# Mutational analysis of a nanobody designed against a MaoC family dehydratase

The target is a MaoC family dehydratase from an unclassified Novosphingobium.

Target sequence: MSSAIEDFIRANEGQSQLSDWMLVDQDLIDRFADTTRDWMFMHVDAEKAAETEFGGTIAHGFLLLSLFAPLRGEIERPRVPGLRTGLNYGLDRVRFVSPVRSGSRIRARFTISELSLEAPDKLREVMDVTLEVEGSERPAVVARWLTMYLL

Starting nanobody, numbered sequentially: EVQLVESGGGLVRAGGSLRLSCAASLRSPTSRIHSSGWFRQDPGKEREFVAAIRWRGGITSYPDSVKGRFTISKDNARNAVYLQMNNLKPEDTAVYYCAVNLVIQLDERRFRYWGQGTQVTVSS

Here is the predicted structure of the unmutated complex.
């Protein structure tokens, strides 16, 4: 078991994957606003948002962060040997770098920056995540995302 | 950004089979289909979800009304989507529409691009 995990670490640490594009439309933003009760006008009021420097409504920063999970589901990931379950283990750093206009396409670049056994039955993964915006040189979000794989 | 043309509809007896095809013409050579679906509609009723497929991984979804009888599939090289309909029943009579998305859409039953439809009639 340890040699299979060691082989997995050797093969995958440092690897990057890029998701397909995802549409961030107003319906998605409105649903997030309703769920979280964050109805600030810049997210949900097209007329007032059009008068801002953004020129229209923008996605919540926390919505963009929450989308890491479905975007990760859109990449081909190697199977962890002996995996029982994976747990969201938090984030070491998150920066909301630039806004995302309603109607924009985003994608995530995932880089496995660290893989290490913290215990015989626990594999820690650190993933550097960059959320890219179509047509923009600046990312929307940069983060370090931690997953604990229970073996 | 994409044009969809359905074919393969027609008249069939109950218990029979039909295969619907949907050819997608993408305006940009760098565009790709992310997901596809089939919907149907009787006159005077709302459009009903029939099948969906996510092209990466081939993951499919069906409502109970057609599960086990209908199969959605795709052909990456041809940019085509198919619906194999077996054991057809009179209640399957409807206009069938092909739909696609060119980007990830979290609501798997929401589609941006639609065909014009093909009639399927199942006689008893």

All structures and changes in binding described here come from computation, not from experiment.

## 1. H34K, R56H and I104H

Together, H34K, R56H and I104H score far below the starting design. Originally, His34 in CDR1 hydrogen-bonds to target Glu74, and Arg56 in CDR2 forms a salt bridge with target Asp20. Ile104 in CDR3 rests against target Asp20, Trp21, Met22 and Glu74, while its backbone pairs with that of target Trp21 and Leu23. The variant cannot be placed reliably, and the loss cannot be assigned to one mutation.

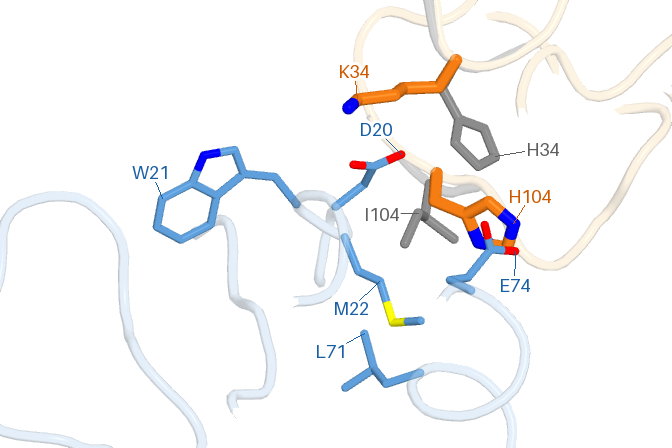
I104H and H34K on the earlier pose near target Trp21, Met22 and Glu74, with old side chains gray, new ones orange and target residues blue. These views use one predicted model apiece and draw its polar contacts as dashes; some don't hold up in repeat predictions, and the text doesn't count them.

## 2. R110K

R110K is predicted to improve binding and becomes the running best. Arg110 in CDR3 forms a salt bridge with target Asp27 but lies close to the positive target Arg31. Lys110 pairs with target Asp25 instead, which probably preserves an attraction while easing the repulsion.

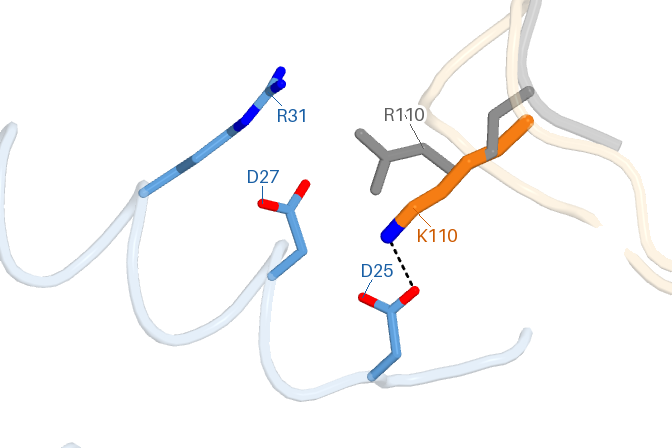
R110K with target Asp25, Asp27 and Arg31.

## 3. R32A, Q105N and K110Y

The design combining R32A, Q105N and K110Y scores below the running best. It gives up the salt bridge from Arg32 to target Asp20, along with the Gln105 hydrogen bond and Lys110 salt bridge to target Asp25. No replacement engages the target consistently, and binder Ile104 loses its backbone bond to target Leu23. New contacts elsewhere apparently do not compensate.

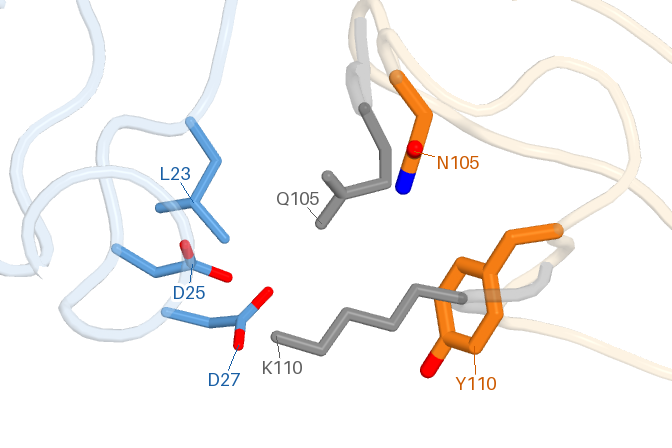
K110Y and Q105N with target Leu23, Asp25 and Asp27.

## 4. V103D, Q105L and L106V

V103D, Q105L and L106V are jointly predicted to be deleterious. Asp103 adds a salt bridge to target Arg105, and Leu105 exchanges a hydrogen bond to target Asp25 for contact with target Leu23. The shorter Val106 no longer reaches target Pro70, and binder Lys110 parts from target Asp25. These losses may outweigh the new ion pair.

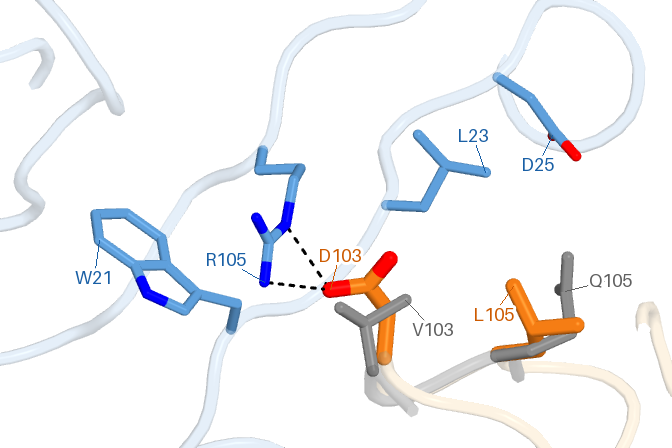
V103D and Q105L with target Trp21, Leu23, Asp25 and Arg105.

## 5. D107I

D107I scores above the running best and is carried forward. Asp107 forms a salt bridge with target Arg31 but sits near the like charge of target Asp27. Ile107 lies against Asp27, Leu28 and Arg31 on this target helix. A nonpolar side chain plausibly suits the site because it covers the leucine and the aliphatic parts of its charged neighbours without repulsion.

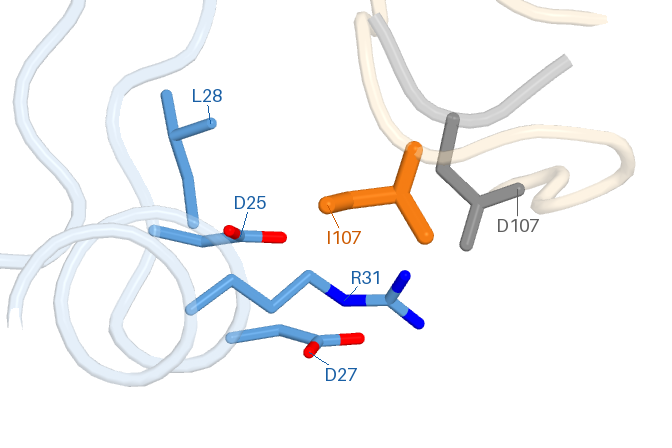
D107I with target Asp27, Leu28 and Arg31.

## 6. Q105H, I107D and K110R

Combining Q105H with the reversions I107D and K110R is predicted to impair binding severely. His105 leans on target Leu23, which Gln105 only grazes, but Asp107 has no lasting contact with the target helix. Arg110 pairs only with target Asp25, whereas Lys110 in the running best also reaches target Asp27. Undoing the earlier gains is a likely cause, although His105 may contribute.

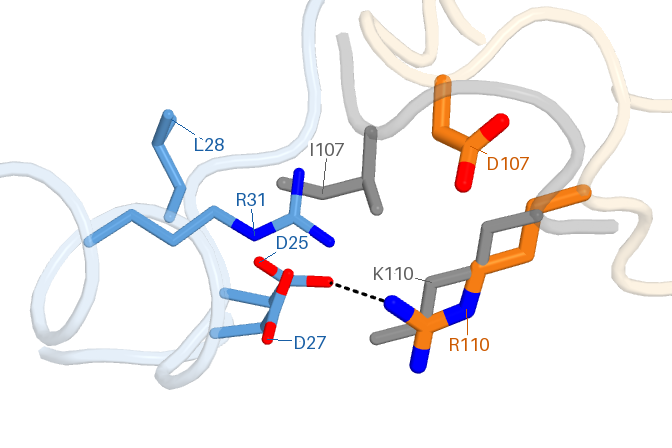
I107D and K110R with target Asp25, Asp27, Leu28 and Arg31.

## 7. Y113K

Y113K scores far below the running best. Tyr113 in CDR3 only brushes target Arg105, yet the variant has no dependable binding mode. Repulsion between the lysine and that arginine is conceivable, but so slight a contact does not explain the size of the loss.

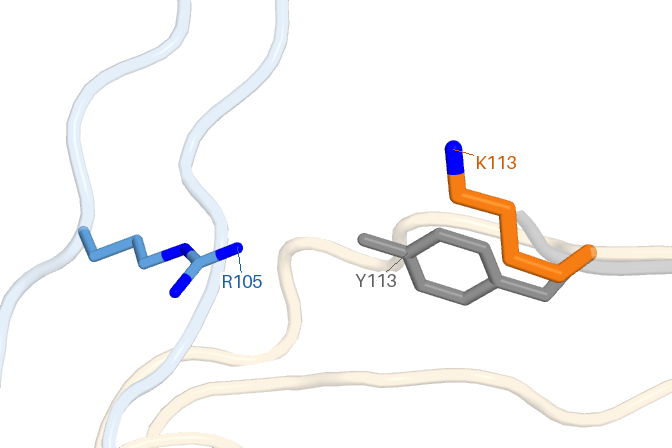
Y113K overlaid on the earlier pose beside target Arg105.

## 8. R32Y, R54F and I107V

R32Y, R54F and I107V together are predicted to be strongly deleterious. The aromatic residues cannot reproduce the salt bridges from Arg32 to target Asp20 and from Arg54 to target Glu74, and Val107 offers the target helix less surface. No reliable complex emerges, so any of these changes could be responsible.

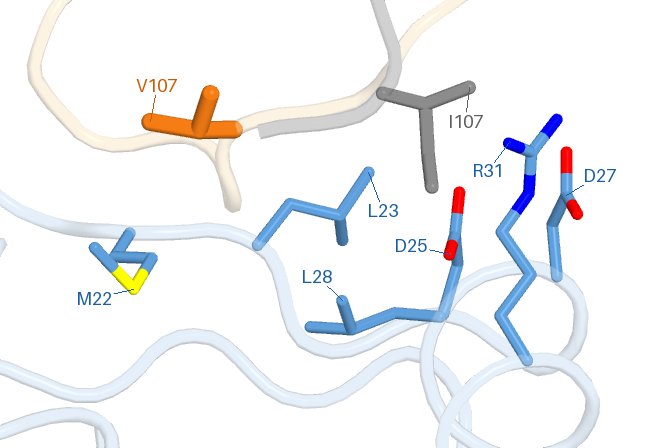
I107V on the earlier pose near target Asp27, Leu28 and Arg31.

## 9. I107F

With I107F, the design scores below the running best. Phe107 retains contact with target Leu28 and Arg31 but not Asp27. A flat, bulky ring may fit this helical surface less well than the branched isoleucine.

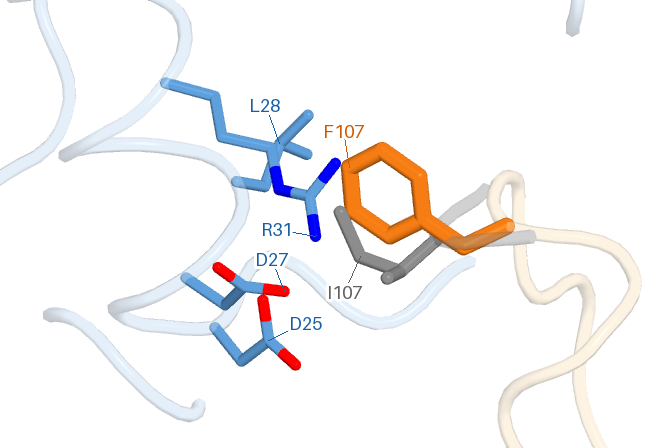
I107F with target Asp27, Leu28 and Arg31.

## 10. I104V

I104V is predicted to impair binding greatly. Valine is just one carbon smaller, yet the nanobody's position becomes uncertain. Ile104 combines side-chain packing on target Asp20, Trp21, Met22 and Glu74 with backbone pairing, so its precise fit may be what holds CDR3 in register.

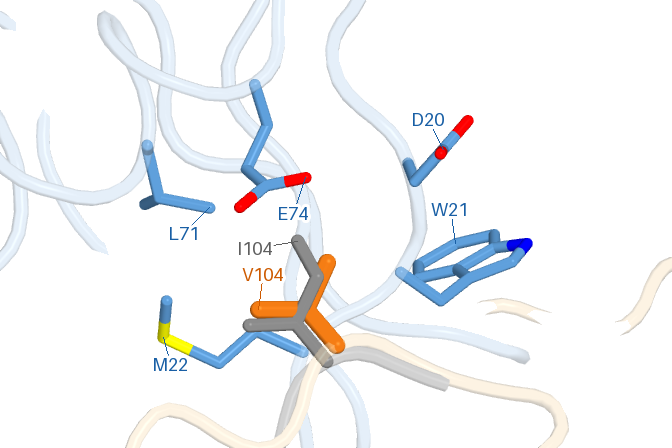
I104V on the earlier pose among target Asp20, Trp21, Met22, Leu71 and Glu74.

## 11. R54Y

R54Y is predicted to be deleterious. Tyr54 in CDR2 touches and hydrogen-bonds to target Glu74, replacing the arginine's salt bridge. Elsewhere, binder Glu1 loses target Arg105 and binder Leu106 loses target Leu28. The glutamate seems to favor a charged partner, though these other losses may also matter.

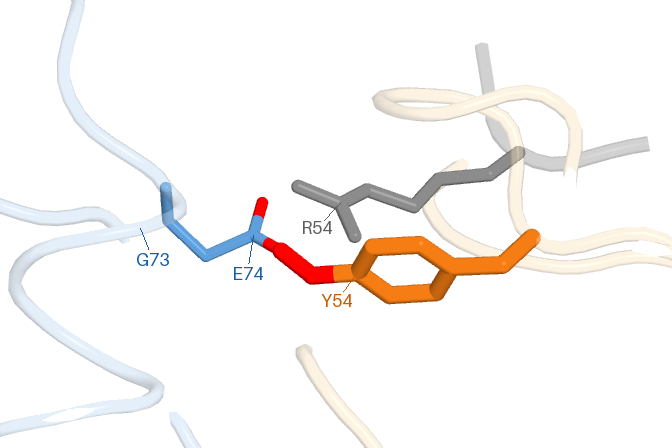
R54Y with target Gly73 and Glu74.

## 12. G57R, L106M and R112S

The combination of G57R, L106M and R112S is predicted to be beneficial and becomes the running best. Arg57 hydrogen-bonds to the backbone of target Gly73, where Gly57 had no stable partner. Met106 keeps the leucine's contacts with target Met22, Leu28 and Pro70 and extends to Leu67, while binder Val103 regains target Leu23. Neither Arg112 nor Ser112 engages the target steadily. The flexible methionine may fill the hydrophobic patch more fully, but its contribution is not isolated.

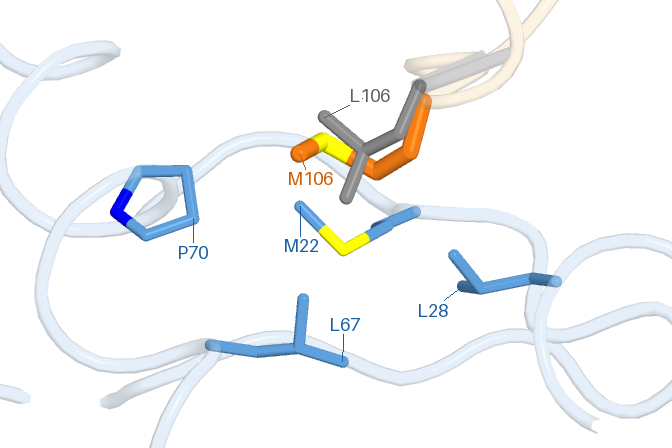
L106M with target Met22, Leu28, Leu67 and Pro70.

## 13. R54Y, R56E and S112I

The design with R54Y, R56E and S112I scores far below the running best. It cannot be positioned with confidence. The arginines that pair with target Glu74 and Asp20 are gone, and Glu56 would bring negative charge to this acidic surface. Charge mismatch is a plausible cause, since the replaced Ser112 makes no persistent contact.

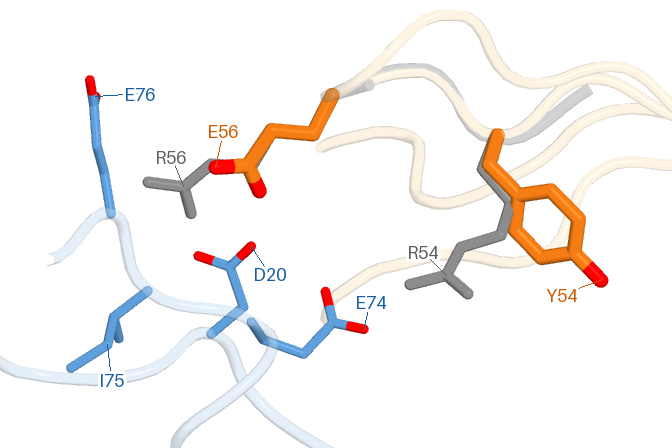
R56E and R54Y on the earlier pose near target Asp20, Glu74 and Glu76.

## 14. I107F

Applied to the updated running best, I107F is again predicted to impair binding. This time Phe107 touches target Asp27, Leu28 and Arg31, just as Ile107 does. The contacts therefore do not explain the result, and shape seems a likelier common cause than the contact lost in design 9.

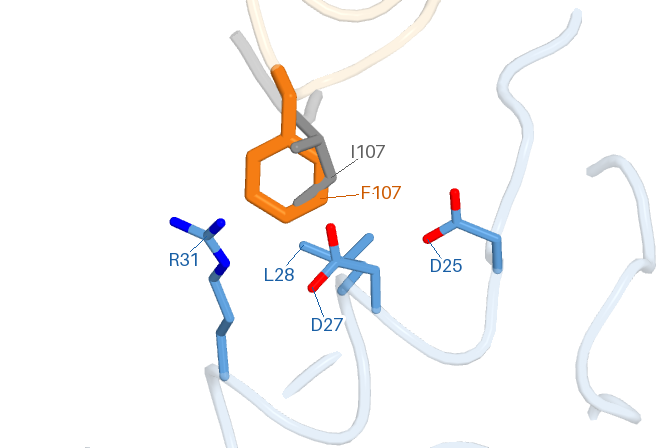
I107F beside target Asp25, Asp27, Leu28 and Arg31.

## 15. R56A, I107T and S112W

R56A, I107T and S112W together score far below the running best. Ala56 cannot make the arginine's bonds to target Asp20 and the Glu74 backbone. Thr107 is smaller and more polar than the isoleucine covering target Leu28, and Trp112 adds bulk at a previously unengaged position. The modelled complex is unreliable, and these effects cannot be separated.

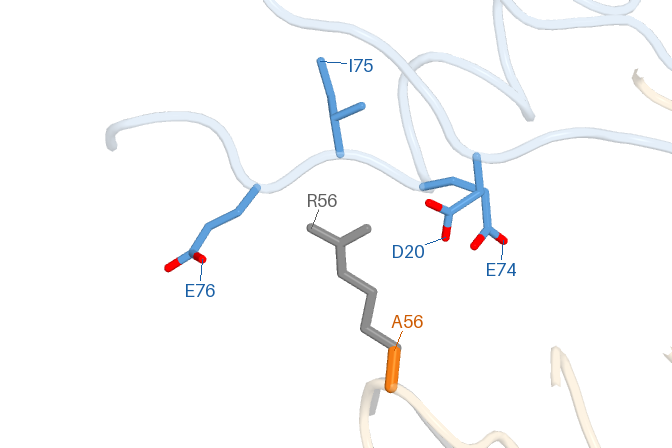
R56A on the earlier pose near target Asp20 and Glu74.

## 16. V103D

On its own, V103D is predicted to be strongly deleterious. Asp103 still touches target Trp21 and Arg105 and gains a salt bridge to the latter, but loses target Leu23. Binder Glu1 meanwhile loses its own bridge to that arginine. Here, as in design 4, partly burying a carboxylate beside the tryptophan may cost more than the ion pair returns.

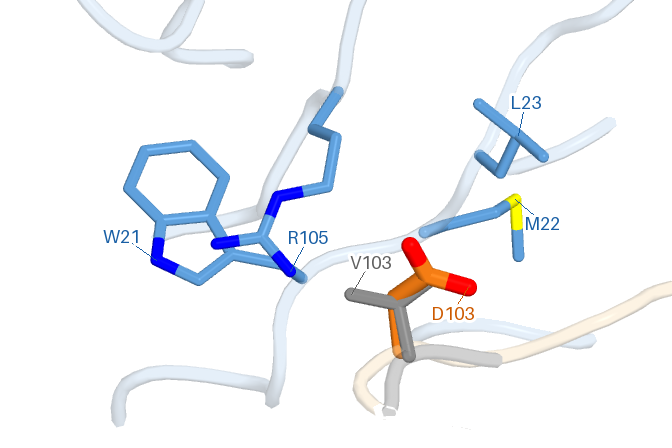
V103D with target Trp21, Leu23 and Arg105.

## 17. R57S

R57S is predicted to be roughly neutral and is not carried forward. Ser57 lacks the hydrogen bond to the target Gly73 backbone, while binder Arg56 gains a salt bridge with target Glu74. Either the Arg57 bond contributes little or its neighbour compensates.

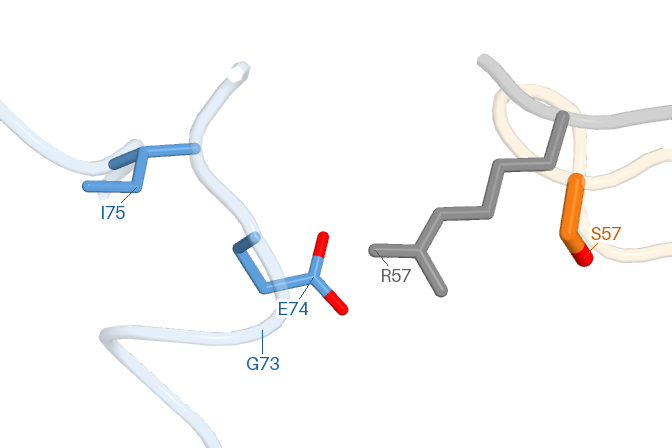
R57S with target Gly73, Glu74 and Ile75.

## Final design and target preferences

Design 12 is the overall best, carrying G57R, L106M, D107I, R110K and R112S. It scores far above the starting design, and its interface is predicted with moderate confidence.

Final sequence: EVQLVESGGGLVRAGGSLRLSCAASLRSPTSRIHSSGWFRQDPGKEREFVAAIRWRRGITSYPDSVKGRFTISKDNARNAVYLQMNNLKPEDTAVYYCAVNLVIQMIERKFSYWGQGTQVTVSS

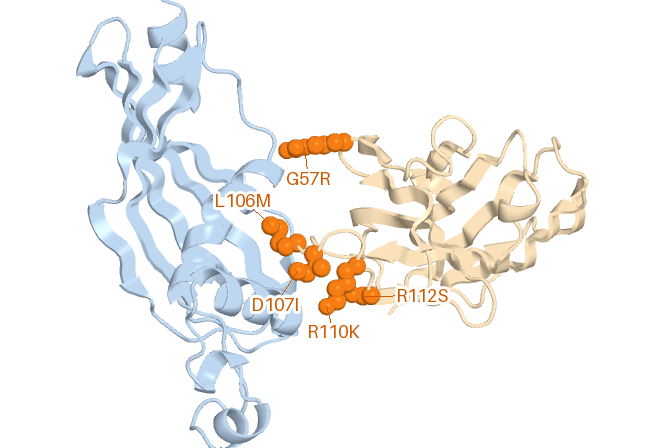
The final complex, with the target pale blue, the binder pale orange and side chains that differ from the start as orange spheres.

The predictions favor a nonpolar CDR3 core flanked by positive charges. The core comprises Val103 against target Trp21 and Leu23, Ile104 with its backbone pairing, and Ile107 on the target helix around Leu28. Met106 extends this core to target Leu67, although its benefit is seen only alongside other mutations. On the flanks, Arg54 and Arg56 meet target Glu74 and Asp20, and Lys110 meets target Asp25 and Asp27. Binder position 57 accepts either arginine or serine.

The predictions disfavor aspartate at binder positions 103 and 107, even when it forms a salt bridge, as well as phenylalanine at 107, valine at 104 and lysine in place of Tyr113. They also argue against removing the positive charges at binder positions 54 and 56, though the evidence for 56 comes only from combined mutations.